The chemical problem at this site is to satisfy exposed β-strand backbone while covering the hydrophobic side chains around it and accommodating the acidic residues nearby. The target is an AAA-type ATPase core domain-containing protein from Alphaproteobacteria, and the binder is a 64-residue miniprotein. All structures and effects on binding described here are computational predictions, not measurements.

Target sequence: MAAYESFASGPDYLSASHGEGFIDFFNERMSRQGLYILDEPESALSPQRQFDFLKLLRRIQRAGNGQVIMATHSPILMALPDADLWQIDSYSIHPVALEDTAHFRLYREFALYPHETVEAMIE

Starting binder: MFLFDEDVYIDEYDGFDEITFPDGRPIIILYAGDDYTEEDRKRTRKVMKSLAKRYLERKEKEKQ

Folding the sequences together gives this model.
Amino acid sequence: MAAYESFASGPDYLSASHGEGFIDFFNERMSRQGLYILDEPESALSPQRQFDFLKLLRRIQRAGNGQVIMATHSPILMALPDADLWQIDSYSIHPVALEDTAHFRLYREFALYPHETVEAMIE
Amino acid sequence: MFLFDEDVYIDEYDGFDEITFPDGRPIIILYAGDDYTEEDRKRTRKVMKSLAKRYLERKEKEKQ
Repeated sequence: MAAYESFASGPDYLSASHGEGFIDFFNERMSRQGLYILDEPESALSPQRQFDFLKLLRRIQRAGNGQVIMATHSPILMALPDADLWQIDSYSIHPVALEDTAHFRLYREFALYPHETVEAMIE
Repeated sequence: MFLFDEDVYIDEYDGFDEITFPDGRPIIILYAGDDYTEEDRKRTRKVMKSLAKRYLERKEKEKQ
């Protein structure tokens, strides 16, 4: 089984081709046992494609034959159930609940009060 | 999928205290906070390399 760096080693490589190609490529590779290192994969994915990507991650969880290590700031990807979510600070790495992350809190506020949130953040 | 570039050979980062990561969970998600600076990105990549090294070492032991 071949390992490779995250297939989004920069957003322009896969975002320049298309989101569907990215998902199909990853889906074929993730049917094999392996180690997958993903750095900010959401940068190449629309919100809908991010849910499609979660379907792939769920398949890995059910099969139990691969390891994914993913760095992300997407509240959609961070919400995957039964995954380990860790926060990295300057001096610690610790488990965190999704609801306690700054990105989730901001997106929740924005989704509920979009204009008020934007006004407050740009003042 | 396996990674073959230099990001798999992780000897540079061991600055975390004895924090137990749950072994055996297939998906590990790392979040570096809301100010994703270049320093945060570098730190996150070091953690990813360290986790990858631990996984590969565990898999090597399982072959023995």

Binder residues Pro26 to Tyr31 run between two target strands, pairing with Val68, Met70 and Thr72 on one side and Asp84, Trp86 and Ile88 on the other. A binder helix covers target Leu35, Ile69 and Ile88. Each variant is made from the parent sequence, meaning the best design so far, and compared with it.

The first variant changes leucine 3 to methionine and aspartate 7 to tyrosine. In the binder's N-terminal loop, Leu3 rests against target Ala3, Tyr4 and Glu5, while Asp7 has no stable partner. Predicted binding is unchanged, so the parent stays. Neither new side chain holds a contact, suggesting that the Leu3 packing is dispensable.

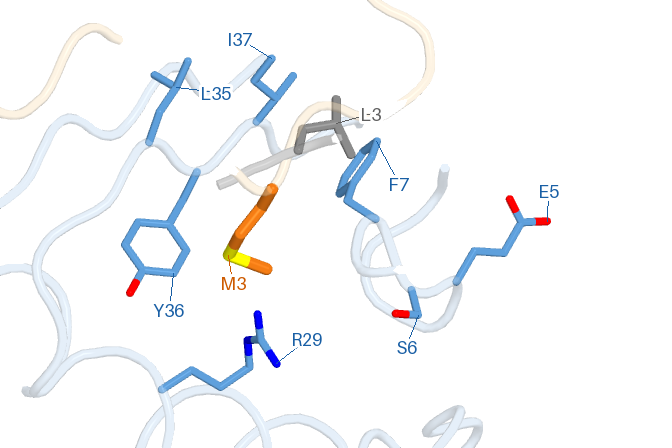
Leucine 3 to methionine near target Glu5, Phe7 and Ile37, with the old side chain gray, the new one orange and target residues blue. Here and below, any dashes link polar atoms that lie close in one sampled model; only those that persist from model to model count as bonds in the text.

Next come aspartate 7 to arginine and valine 47 to serine; Val47, on the helix, touches target Ile88 and Ile93. This binder is predicted to bind worse and is dropped. Arg7 grazes target Leu35, Ser47 loses both isoleucines, and the binder shifts position. Lost hydrophobic cover is a plausible cause, though neither substitution is tested alone.

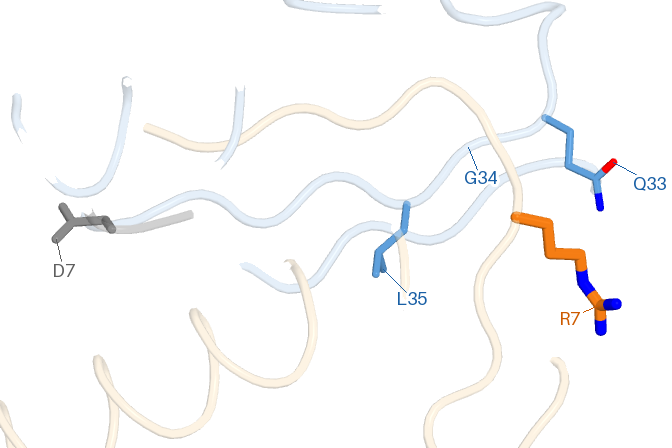
Aspartate 7 to arginine near target Gln33, Gly34 and Leu35, with the old binder superimposed on the new pose.

Phenylalanine 2 to tryptophan is paired with arginine 25 to lysine. Phe2 has no regular contact, while Arg25, just before the strand, forms a salt bridge with target Asp84. Binding is predicted to be comparable, and neither is kept. Trp2 reaches target Ile37 without evident benefit, and Lys25 preserves the charge pair.

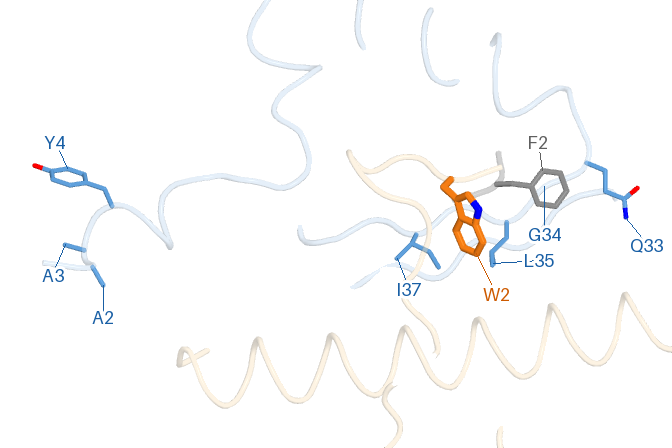
Phenylalanine 2 to tryptophan near target Tyr4, Leu35 and Ile37.

Isoleucine 19 to valine shortens a loop residue lying on target Trp86 and Ile93. In the prediction this seems not to matter, and Ile19 stays. Valine retains only Ile93, so the tryptophan contact appears to contribute little.

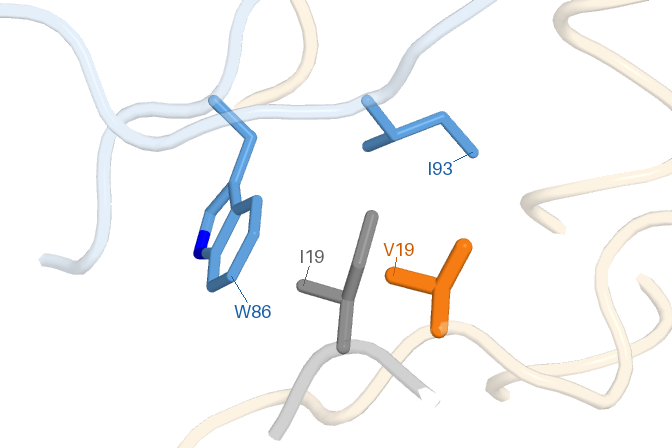
Isoleucine 19 to valine beside target Trp86 and Ile93.

Another variant combines glycine 33 to alanine with arginine 43 to glutamate. The Gly33 backbone hydrogen-bonds to target His73, and helical Arg43 leans on target Ile88 and Ser90. The computed effect is neutral, leaving the parent in place. Ala33 meets target Gln87 and pairs with the Ile88 backbone, while Glu43 disengages; gain and loss may cancel.

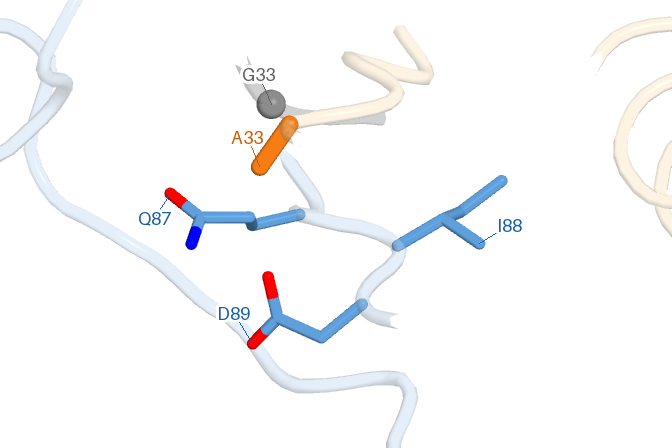
Glycine 33 to alanine beside target Gln87, Ile88 and Asp89.

Tyrosine 13 to phenylalanine removes the hydroxyl from a loop residue with no persistent target contact. Predicted affinity is unaltered, and the parent stands. Phe13 finds target Tyr91, apparently too small a foothold to matter.

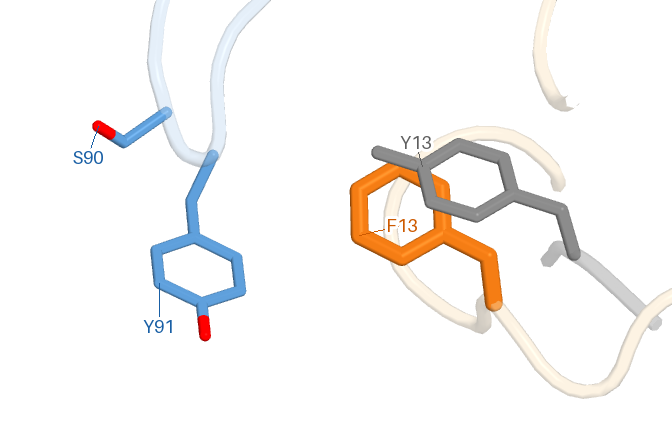
Tyrosine 13 to phenylalanine near target Ser90 and Tyr91.

Tyrosine 31 to arginine alters the end of the strand. The tyrosine sits among target His73, Met78, Gln87, Thr101 and His103, hydrogen-bonding to Ala102 and His103. Modelled binding is unchanged, and Tyr31 remains. Arginine keeps the strand pairing and most of the packing, and bonds to target Gln87 and His103. Its long stem and polar tip probably stand in for the ring and hydroxyl.

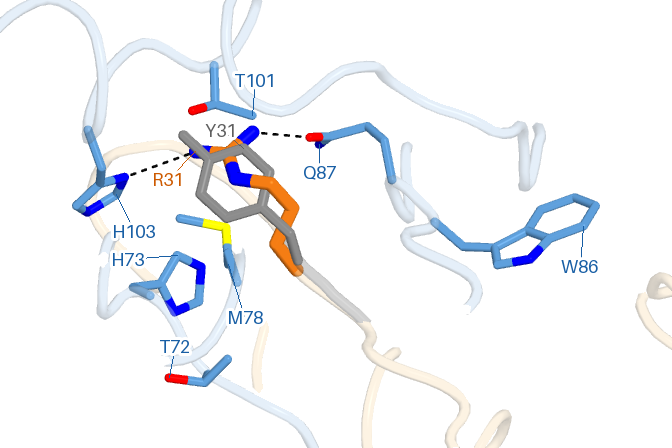
Tyrosine 31 to arginine among target His73, Met78, Gln87 and His103.

Leucine 3 to methionine returns, now with tyrosine 36 to phenylalanine. Loop residue Tyr36 touches target His73 and hydrogen-bonds to Glu40. This binder is expected to bind no differently and is set aside. Met3 again loses the N-terminal packing and Phe36 keeps only His73, so the Glu40 bond looks optional.

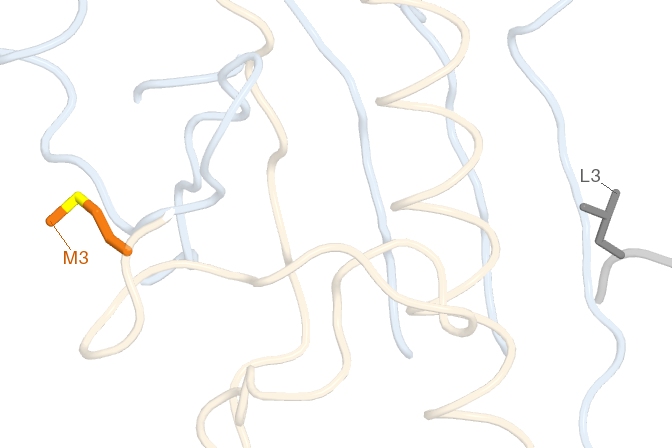
Leucine 3 to methionine, with the old binder superimposed on the new pose and no target residue close enough to draw.

Proline 22 to lysine comes with lysine 49 to asparagine. Loop residue Pro22 lies against target Asp84 and Trp86, whereas helical Lys49 has no lasting contact. Binding is predicted to be far better, and this becomes the parent sequence. Yet Lys22 only brushes Asp84, and Asn49 engages nothing.

The gains lie elsewhere: binder Tyr13 settles on target Ser92 and Ile93, and binder Asp14 pairs with the backbone of target Tyr91, while binder Phe21 and Arg25 give up some contacts. Removing the rigid proline may let the loop reseat, but the credit cannot be assigned to either substitution.

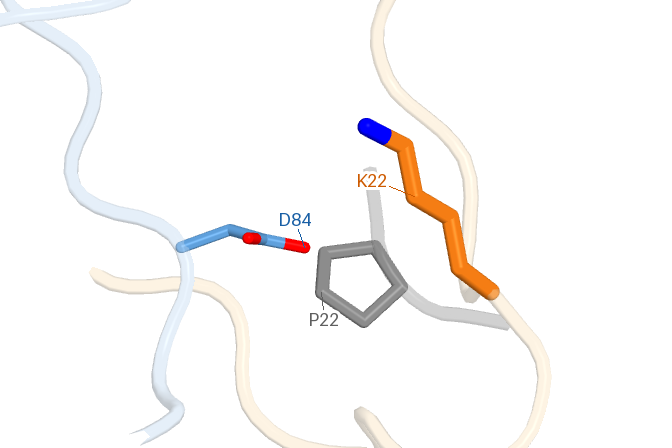
Proline 22 to lysine near target Asp84, with the old binder superimposed on the new pose.

Arginine 25 to histidine replaces a residue that now touches target Asp82, bonds to the Ala83 backbone and ion-pairs with Asp84. This seems not to matter for predicted binding, and Arg25 stays. Histidine bonds only to the Asp82 backbone, which suggests the salt bridge is not essential.

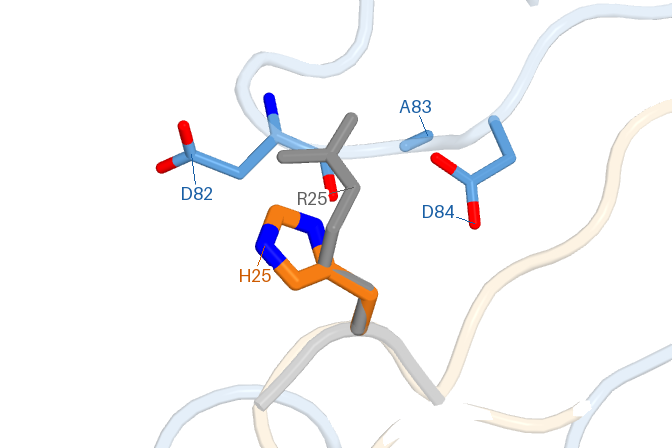
Arginine 25 to histidine beside target Asp82, Ala83 and Asp84.

Tyrosine 13 to phenylalanine is tried on this parent, where the tyrosine lies along target Tyr91, Ser92 and Ile93 and bonds to the Ser90 backbone. The computed effect is an improvement, and the variant becomes the parent sequence. Phe13 gives up that bond but extends its packing to target Ile88 and Ser90. The same substitution was neutral earlier, so the less polar ring probably pays only once the loop is seated here.

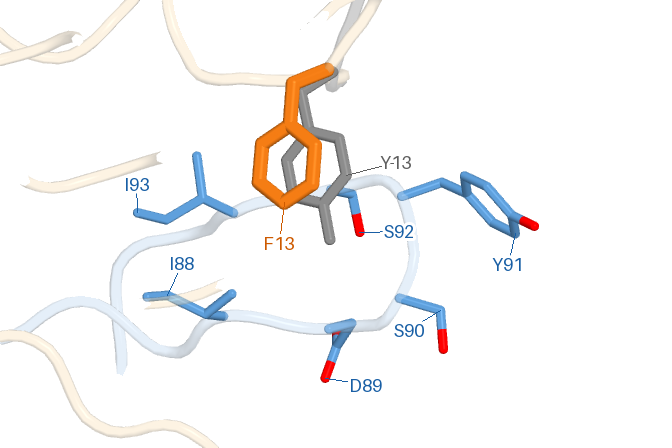
Tyrosine 13 to phenylalanine beside target Ile88, Ser90, Tyr91, Ser92 and Ile93.

Phenylalanine 2 to tyrosine accompanies isoleucine 28 to arginine. Phe2 now touches target Ile37, and Ile28, in mid-strand, pairs through its backbone with target Val68 and Met70. Predicted affinity is severely compromised, and the variant is discarded. Tyr2 loses Ile37, while Arg28 keeps the pairing, touches target Trp86 and even gains a salt bridge to Asp84. These contacts hardly explain so large a drop. A charge in hydrophobic surroundings may be costly, but its effect is not isolated.

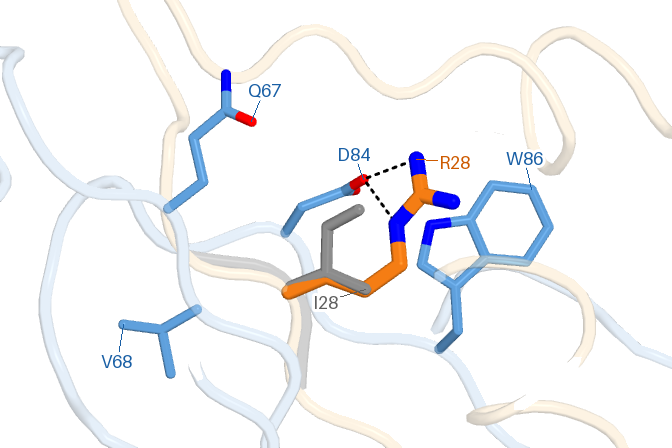
Isoleucine 28 to arginine near target Gln67, Val68, Asp84 and Trp86.

Lysine 22 to histidine and arginine 25 to serine change two basic loop residues, the first skimming target Asp84 and the second ion-paired with it. Modelled binding is impaired, so the parent is retained. Both new residues hydrogen-bond to Asp84, and Ser25 also to the target Asp82 backbone. Since histidine was tolerated at 25, the cost may come from losing both charges beside this acidic patch, or from serine's small size.

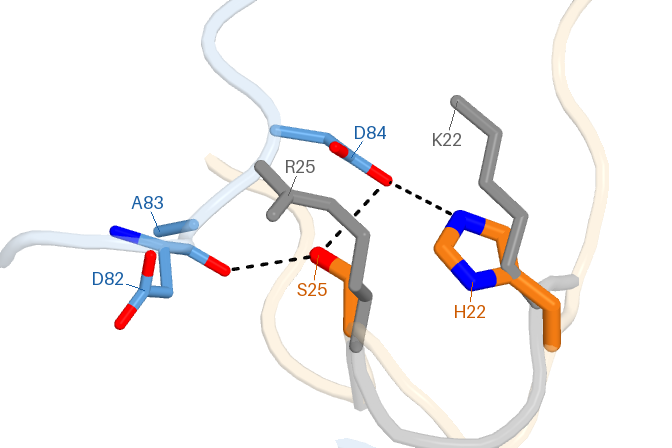
Arginine 25 to serine and lysine 22 to histidine beside target Asp82, Ala83 and Asp84.

Isoleucine 29 to valine trims a strand residue nestled among target Met70, Met78, Ala83 and Leu85. The binder is expected to bind about as well, and Ile29 stays. Valine loses only Ala83, and presumably suffices because it is still β-branched and hydrophobic.

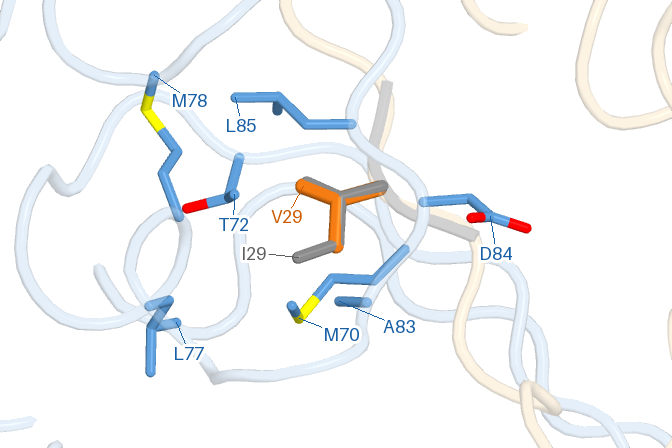
Isoleucine 29 to valine among target Met70, Met78, Ala83 and Leu85.

Tyrosine 31 to valine replaces the ring that reaches target His73, Thr101 and His103. Binding is expected to be poorer, and the substitution is not kept. Valine maintains the strand pairing and touches target Met78, Leu85 and Gln87, but loses those farther partners and the side-chain hydrogen bonds. Unlike arginine, it seems too short.

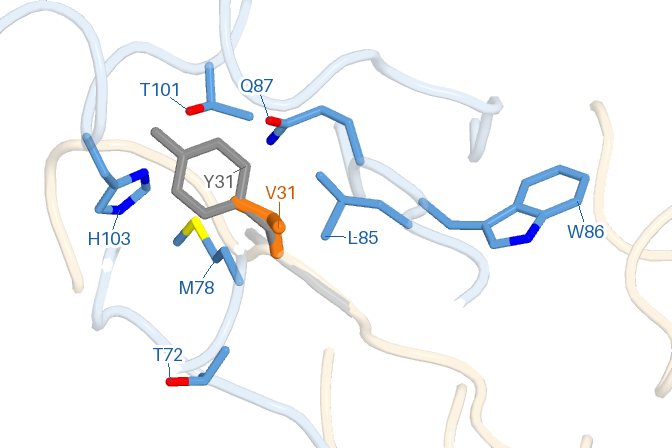
Tyrosine 31 to valine near target Met78, Leu85, Gln87 and His103.

Phenylalanine 16 to valine is combined with tyrosine 31 to glutamate. Loop residue Phe16 only grazes target Ile93, while Tyr31 fills the same pocket as before. In the prediction the pair seems to hurt binding, and it is dropped. Val16 remains marginal. Glu31 keeps target Met78, Thr101 and a bond to His103, but loses His73 and Gln87. Shorter reach or a partly buried negative charge may be responsible, though Val16 could contribute.

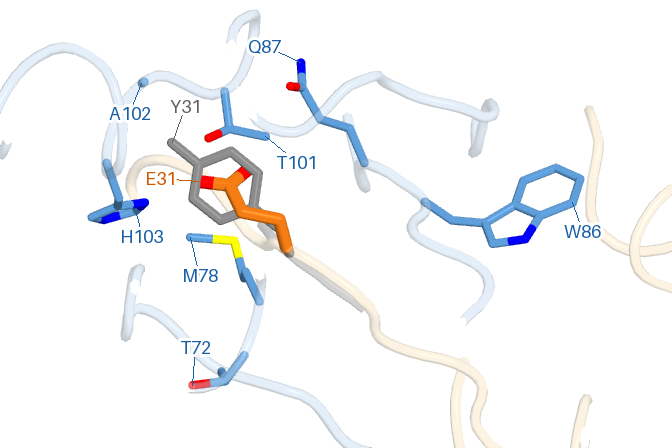
Tyrosine 31 to glutamate near target Met78, Gln87, Thr101 and His103.

The best design overall carries proline 22 to lysine, lysine 49 to asparagine and tyrosine 13 to phenylalanine. It is predicted to bind far better than the start, with a confidently modelled interface.

Final binder: MFLFDEDVYIDEFDGFDEITFKDGRPIIILYAGDDYTEEDRKRTRKVMNSLAKRYLERKEKEKQ

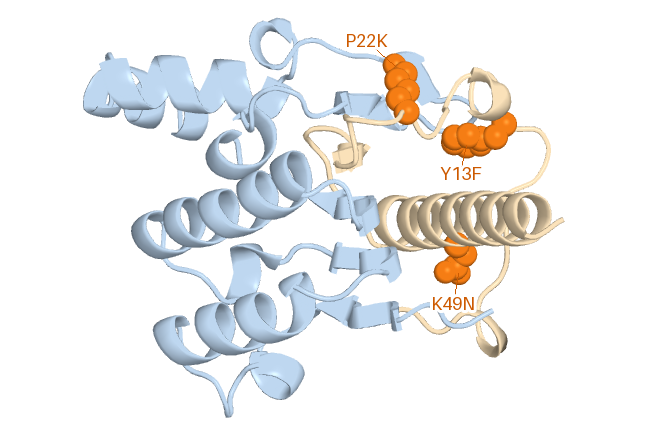
The final complex, with the target pale blue, the binder pale orange and side chains that differ from the start as orange spheres.

The predictions favor a binder whose residues 26 to 31 pair with both target strands and carry hydrophobic side chains through the middle, with isoleucine or valine at 29. Position 31 does best with a long, polar-tipped residue, tyrosine or arginine, that reaches target His73 and His103. They also favor a loop seated along target Ile88 to Ile93, with phenylalanine at binder position 13 and backbone pairing at 14, an arrangement seen once Lys22 and Asn49 are both present. Binder Leu3 and the Tyr36 hydroxyl appear expendable.

Valine at 31 is predicted to cost binding. On the weaker evidence of paired substitutions, the predictions also favor keeping Val47 hydrophobic against target Ile88, retaining a positive charge at binder position 22 or 25 near target Asp84, and avoiding glutamate at 31 and, above all, arginine at 28.